Designing a minibinder against a DUF1652 protein

This site posed two chemical problems at once. An exposed strand edge, around target residues 42 to 47, offered backbone groups that needed hydrogen-bond partners, while a neighboring helix displayed greasy leucine and methionine side chains that needed cover. The target was a DUF1652 domain-containing protein from the Pseudomonas syringae group, and the binder had 67 residues. All structures and binding outcomes here were computed, with no measurements behind them.

Target sequence: MYSKSDIQRVLETAFLPSRCECVVAENESFSVKLLNPDSGDIQLYVTGMPLAELSTSRSIARLVLSLKEQRDLMGQMSLSMRRMA

Starting binder: QNRVIFAALAGVPPDQLPEYKRKAAELIKFLKEKGENPRLIRQYEKVYENFDEFMDSSEYRAMLEAA

In silico complex, binder last:
């Protein structure tokens, strides 16, 4: 099973230059914030992930891919909202 | 009780998320009316649901109180 610090290190590497802040809550759920390193703005926030589901390198790699997909989708959606106005 | 909540804030302050969510709902409605690609609409609906779930969370409430 991967530790919080192991998961955080993988996410920080995968999302450079963004900063990564990870927390394990009392209910053993995992949260991660990806932050703009200059402004401190939150680019992506995921919460409620059971830590047990992040037990293998494969599951962590799937998390990274999911986060990148969601980030890209959110950017696309935001541009579309501006154009609709 | 544990669920994955994706919330891409994209630099949106926590107190502006209700308006952002409302605009996202308007976009989804607009795209449905224009016959946009159903796969893209489904992807946007998942993003909207993630906002909805995040805005029910204690983490979001804490962010609002800190703001």

Each candidate made its swaps in the best design so far and was compared with it. Swaps made together shared the outcome, so the explanations are inferences.

Candidate 1 changed alanine 7 to valine and leucine 27 to methionine. Ala7 had paired its backbone with target Tyr45, and Leu27 had rested on target Ser80, Met81 and Met84. The predicted effect on binding was strongly detrimental. No reliable complex emerged, leaving the cause unclear.

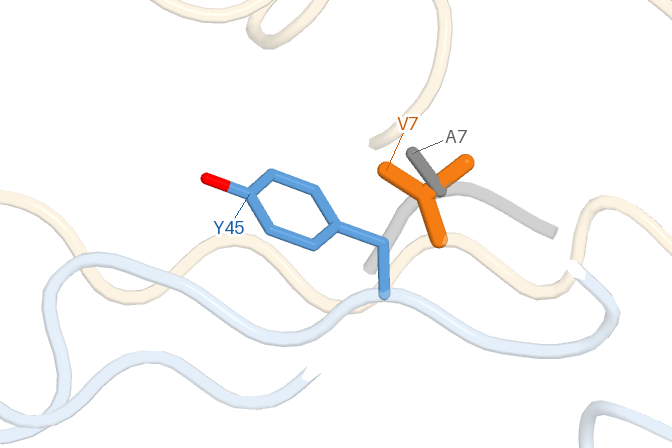
Alanine 7 to valine beside target Tyr45, with the old side chain gray, the new one orange and the target blue. Only one of the repeated predictions is pictured each time, with dashes for its possible hydrogen bonds; the text goes by what most predictions agree on, which may be fewer bonds.

Candidate 2 changed valine 4 to leucine and phenylalanine 30 to leucine, at contacts with target Met49 and Met84, respectively. The modelled result was a probable wash, and neither swap was kept. Leu30 still reached Met84, while Leu4 took over binder Ile5's backbone bond to target Thr47. The strand apparently slipped register, exchanging similar contacts.

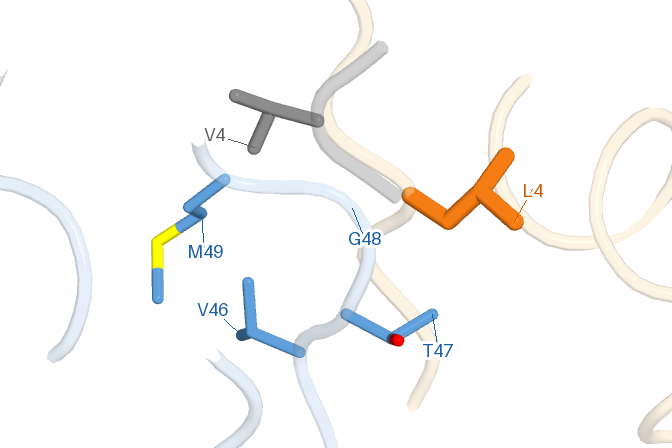
Valine 4 to leucine near target Thr47 and Met49.

Candidate 3 changed alanine 8 to tryptophan and phenylalanine 54 to isoleucine. Ala8 had touched target Met74, and Phe54 target Tyr45. With these in place, the binder was predicted to underperform. Trp8 still met Met74, but Ile54 had no stable contact and binder Ile5 lost its backbone bond. The bulky indole may have displaced the strand.

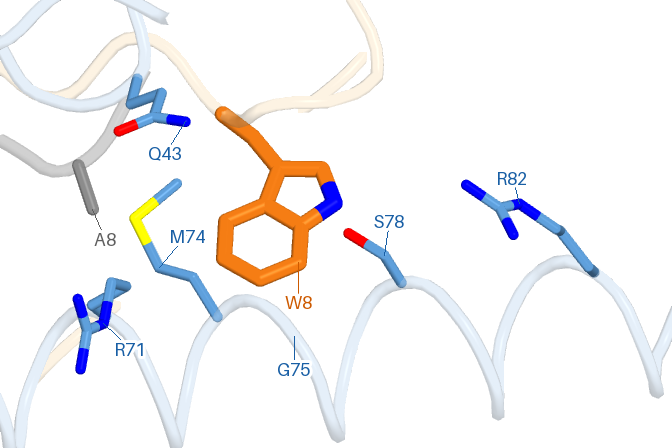
Alanine 8 to tryptophan near target Arg71 and Met74, with the old binder overlaid on the new pose.

Candidate 4 changed arginine 3 to lysine, isoleucine 28 to leucine and phenylalanine 51 to glutamate. The first two had only grazed the target, while Phe51 had lain against target Met74. The computed effect was severely detrimental. No dependable pose was found, perhaps because a charge had replaced a hydrophobic contact.

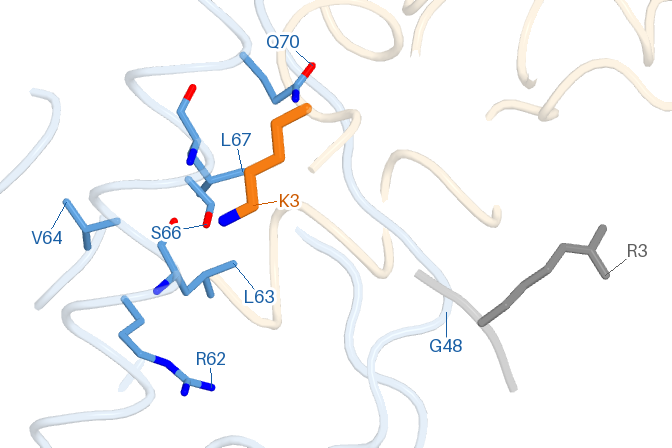
Arginine 3 to lysine near target Gly48 and Leu63, overlaid on the earlier pose.

Candidate 5 changed alanine 10 to glycine and glutamate 59 to aspartate. Ala10 had brushed target Ile42 and Gln43; Glu59 had formed a salt bridge with target Lys33 and a hydrogen bond with target Tyr45. The prediction was a probable improvement, and both swaps were carried forward. Asp59 kept Tyr45 but lost the salt bridge. Gly10 gained a backbone bond to target Gln43, plausibly because glycine allows turns that alanine resists.

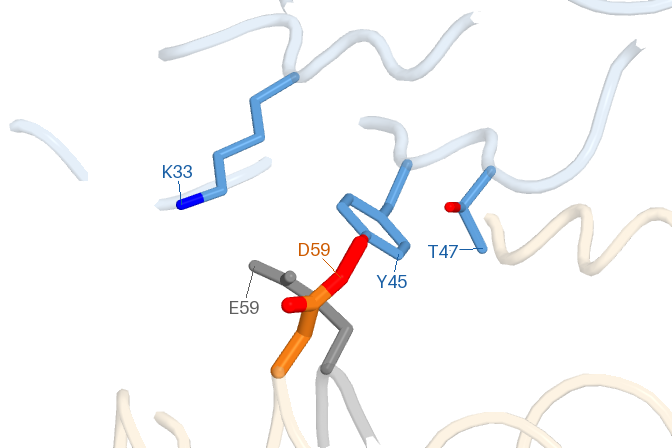
Glutamate 59 to aspartate near target Lys33 and Tyr45.

Candidate 6 changed glycine 11 to asparagine and leucine 27 to phenylalanine. Gly11 had bonded to the backbone of target Ile42, and Leu27 had covered target Met77, Ser80, Met81 and Met84. The binder was predicted to fall far behind. Asn11 lost the backbone bond and Phe27 lost Met77, suggesting a poorer fit at both surfaces.

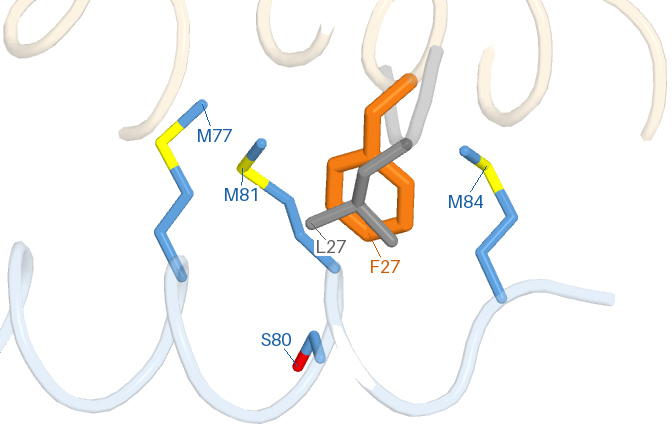
Leucine 27 to phenylalanine near target Met77, Met81 and Met84.

Candidate 7 changed tyrosine 20 to phenylalanine and valine 47 to leucine. Tyr20 had touched target Met74 and Met81 and hydrogen-bonded to target Ser78; Val47 had touched target Leu73 and Met77. The predicted effect was favorable, and both were kept. Phe20 added Met77 and Leu47 added Met74. Fuller methionine coverage seemingly outweighed the lost hydrogen bond.

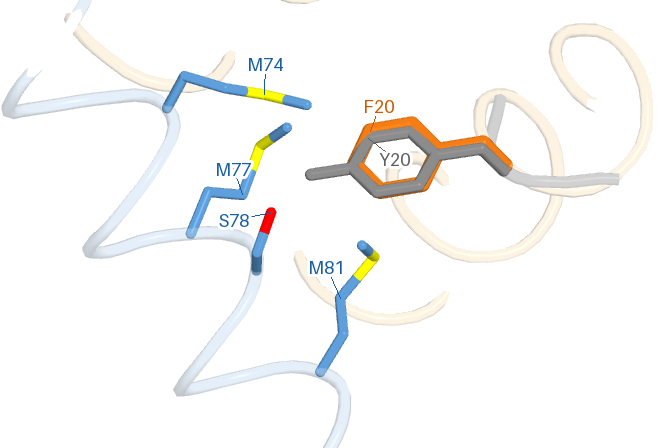
Tyrosine 20 to phenylalanine among target Met74, Met77, Ser78 and Met81.

Candidate 8 changed leucine 9 to threonine, asparagine 50 to threonine and aspartate 59 to glycine. Leu9 had leaned on target Ile42 and paired with target Gln43, while Asn50 and Asp59 had hydrogen-bonded to target Gln70 and Tyr45, respectively. The models indicated a probable impairment. Thr9 traded its packing for a bond to Ile42's backbone, which apparently could not repay the two lost hydrogen bonds.

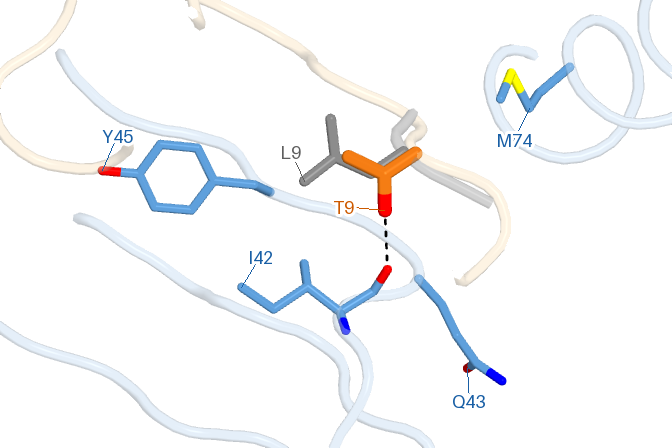
Leucine 9 to threonine beside target Ile42 and Gln43.

Candidate 9 changed valine 4 to serine, leucine 9 to tyrosine and alanine 24 to glutamate. Their packing partners on the target had been Met49, Ile42 and Met77, respectively. The binder was predicted to underperform badly. It found no convincing pose, possibly because all three swaps brought polar groups to greasy contacts.

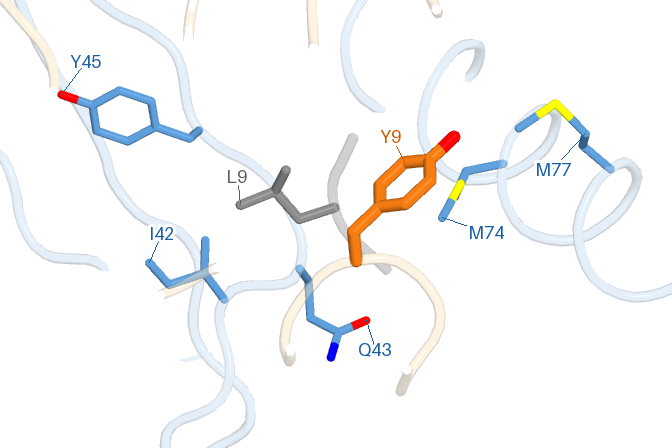
Leucine 9 to tyrosine near target Ile42 and Gln43, overlaid on the earlier pose.

Candidate 10 changed isoleucine 5 to leucine and tyrosine 44 to tryptophan. Ile5 had paired with and packed against target Thr47; Tyr44 had covered target Leu73, Gln76 and Met77. The modelled effect was strongly detrimental. Without a trustworthy pose, crowding by Trp44 remained only a guess.

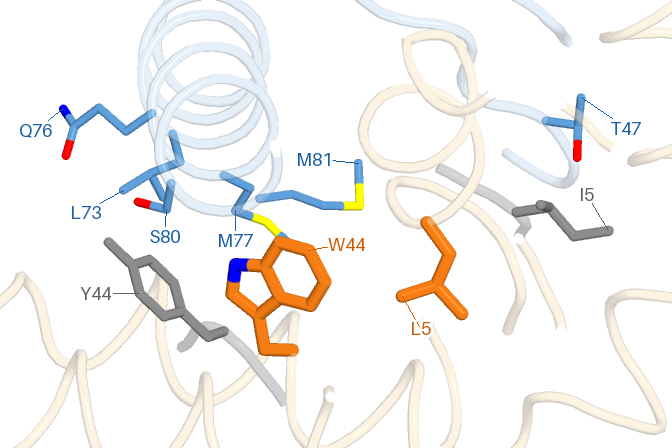
Tyrosine 44 to tryptophan and isoleucine 5 to leucine, with target Thr47, Leu73 and Met77.

Candidate 11 changed isoleucine 5 to valine, phenylalanine 20 to glutamine and tyrosine 44 to aspartate. Ile5 had met target Thr47, and the two rings had covered the target helix around Met77. The prediction was a probable large impairment. No reliable complex formed, perhaps because polar side chains made poor cover for methionines.

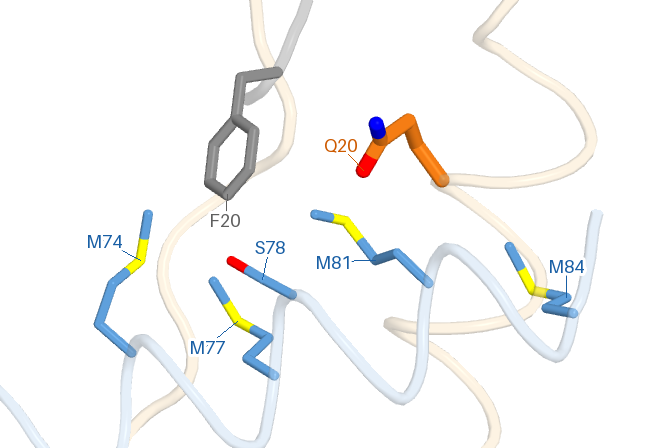
Phenylalanine 20 to glutamine near target Met74, Met77 and Met81, overlaid on the earlier pose.

Candidate 12 changed phenylalanine 6 to isoleucine and glycine 11 to tyrosine. Phe6 had reached target Val46, Met49, Leu63, Leu67 and Gln70, and Gly11 had paired with target Ile42. The binder was predicted to underperform. Ile6 retained only Val46, and Tyr11 moved against target Gly75. As with Asn11, the backbone bond vanished, suggesting that this loop needed glycine.

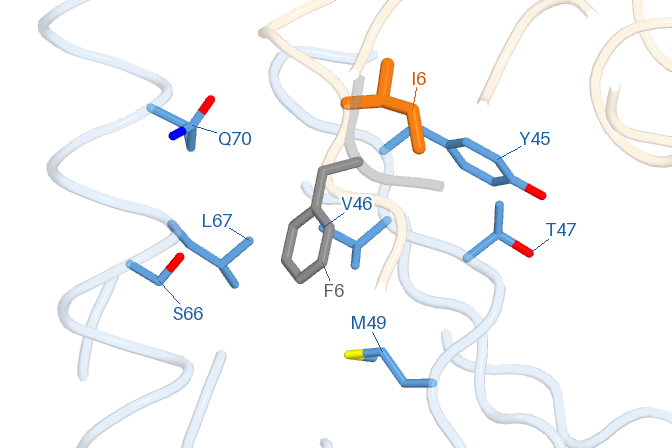
Phenylalanine 6 to isoleucine near target Val46, Met49 and Leu67.

Candidate 13 changed valine 4 to phenylalanine, leucine 27 to glutamine and phenylalanine 30 to tyrosine. Val4 had touched target Met49, and the other two the target helix around Met84. The computed effect was severely detrimental. Phe4 took over target Met49 and Leu63 from binder Phe6, while Gln27 and Tyr30 lost steady contact. Uncovering the helix's end was the likely cost.

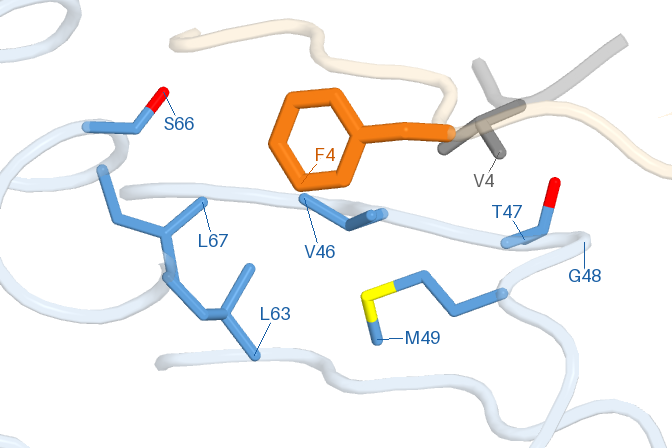
Valine 4 to phenylalanine near target Val46, Met49 and Leu63.

Candidate 14 changed alanine 7 to valine, glutamine 43 to arginine and tyrosine 44 to phenylalanine. Ala7 had paired with target Tyr45, and the other two had shared target Leu73. The models showed a probable improvement, and all three were kept. Arg43 and Phe44 preserved the old contacts, while strand-favoring Val7 added packing on Tyr45. In hindsight, Met27 became the likelier culprit in candidate 1.

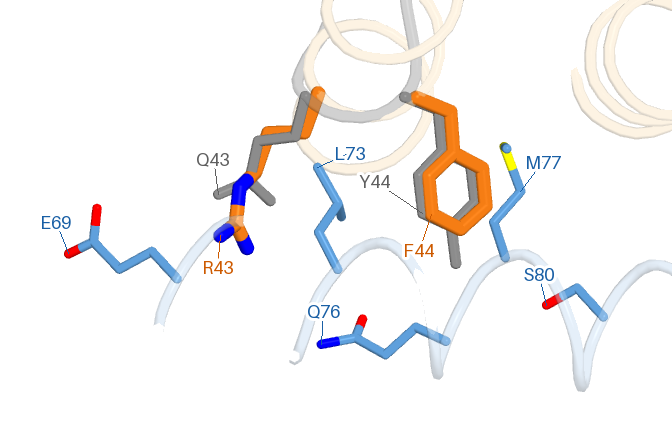
Tyrosine 44 to phenylalanine and glutamine 43 to arginine near target Leu73, Gln76 and Met77.

Candidate 15 changed isoleucine 5 to glycine, phenylalanine 6 to proline and arginine 43 to lysine. Their target partners had included Thr47, Leu67 and Leu73, respectively. The binder was predicted to trail the best design so far. Lys43 kept its contact, but Pro6 reached only target Val46 and the Thr47 backbone bond passed to binder Val4. Adjacent glycine and proline probably disrupted the strand.

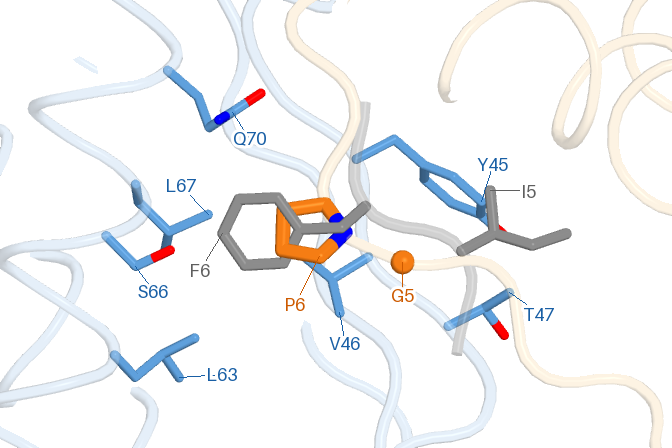
Phenylalanine 6 to proline and isoleucine 5 to glycine near target Val46, Thr47 and Leu67.

Candidate 16 changed arginine 3 to isoleucine, valine 7 to isoleucine and aspartate 59 to glutamate. Arg3 had skimmed the target, while Val7 and Asp59 had both engaged target Tyr45. The predicted effect was detrimental. Ile7 kept its contacts, but Glu59 lost the hydrogen bond, and binder Leu27 and Phe51 left target Met77. Extra bulk near Tyr45 may have shifted the binder.

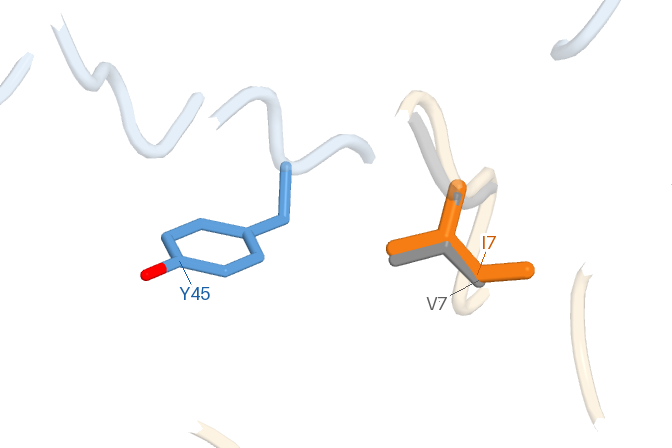
Valine 7 to isoleucine beside target Tyr45.

Candidate 17 changed alanine 8 to proline and alanine 67 to glutamine. Ala8 had touched target Gln70 and Met74; Ala67 had made no lasting contact. The prediction was a probable improvement, and both were kept. Pro8 held the same partners and Gln67 stayed clear, so contacts did not explain the gain. Proline may have stiffened the strand's end.

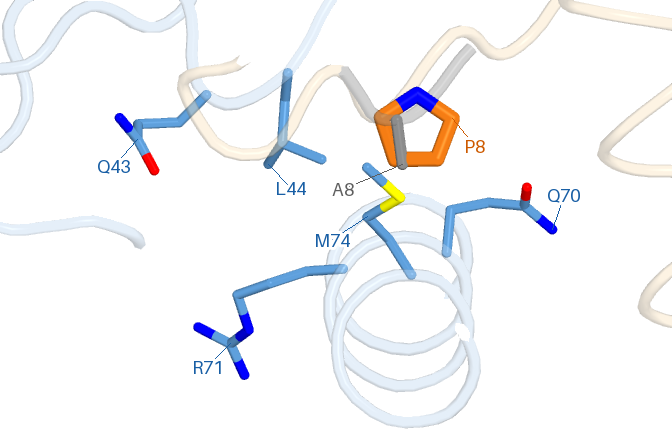
Alanine 8 to proline near target Gln70 and Met74.

Candidate 18 changed isoleucine 5 to tryptophan, phenylalanine 6 to isoleucine and methionine 63 to leucine. Ile5 had paired with target Thr47, Phe6 had spanned target Val46, Leu63, Ser66, Leu67 and Gln70, and Met63 had touched target Lys33, Ile42 and Tyr45. The binder was predicted to outperform the best design so far, and all three were kept. Trp5 held Thr47, Ile6 kept Val46 and Leu67, and Leu63 kept Tyr45, while binder Asp59 moved from Tyr45 to Thr47. These sparser contacts left the gain unexplained, but cast more suspicion on Tyr11 in candidate 12.

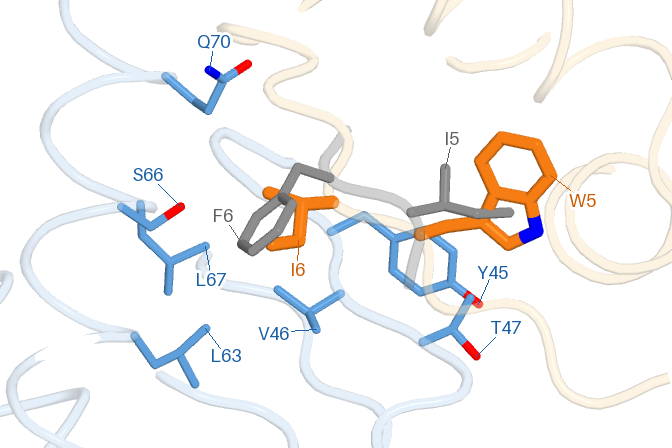
Phenylalanine 6 to isoleucine and isoleucine 5 to tryptophan near target Val46, Thr47 and Leu67.

Candidate 19 changed isoleucine 6 to phenylalanine and arginine 43 to tyrosine. Ile6 had rested on target Val46 and Leu67, and Arg43 on target Leu73. The modelled effect was strongly detrimental, and no credible pose emerged. Since Phe6 had been tolerated earlier, either Tyr43 or a poor match with the newer swaps may have been responsible.

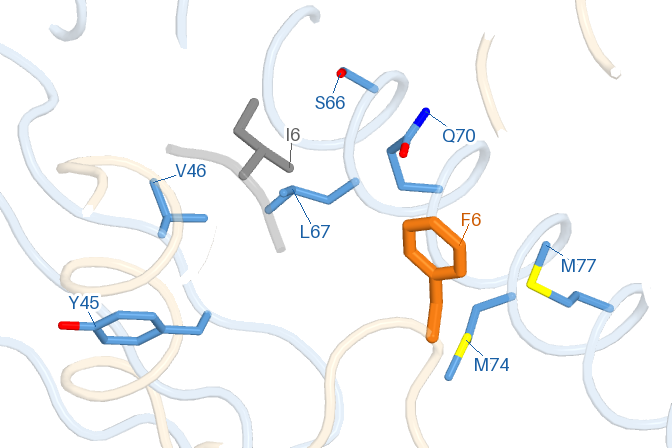
Isoleucine 6 to phenylalanine near target Val46 and Leu67, overlaid on the earlier pose.

The overall best was candidate 18, which also carried the swaps from candidates 5, 7, 14 and 17. It was predicted to bind far better than the starting design, with a confidently modelled interface.

Final binder: QNRVWIVPLGGVPPDQLPEFKRKAAELIKFLKEKGENPRLIRRFEKLYENFDEFMDSSDYRALLEAQ

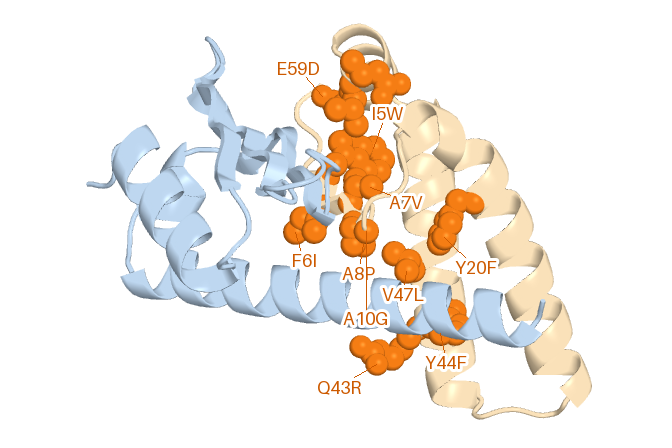
The final complex, with the target pale blue, the binder pale orange and the changed side chains as orange spheres.

Along the target's strand edge, the predictions favored backbone pairing by binder Trp5 and Val7, continued by Leu9 and flexible glycines at 10 and 11. They favored a hydrophobic side chain at binder position 6 against target Val46 and Leu67, a compact proline at 8, and nonpolar cover for target Tyr45 from binder Phe54 and Leu63.

Over the target's Leu73, Met74, Met77, Met81 and Met84, they favored phenylalanines at binder positions 20, 30, 44 and 51, leucines at 27 and 47, and a small alanine at 24, with leucine also tolerated at 30. Although no swap was tested alone, the predictions argued against polar or charged groups on this greasy patch, tryptophan at binder positions 8 or 44, glycine and proline together in mid-strand, and replacing binder Gly11 or Leu27.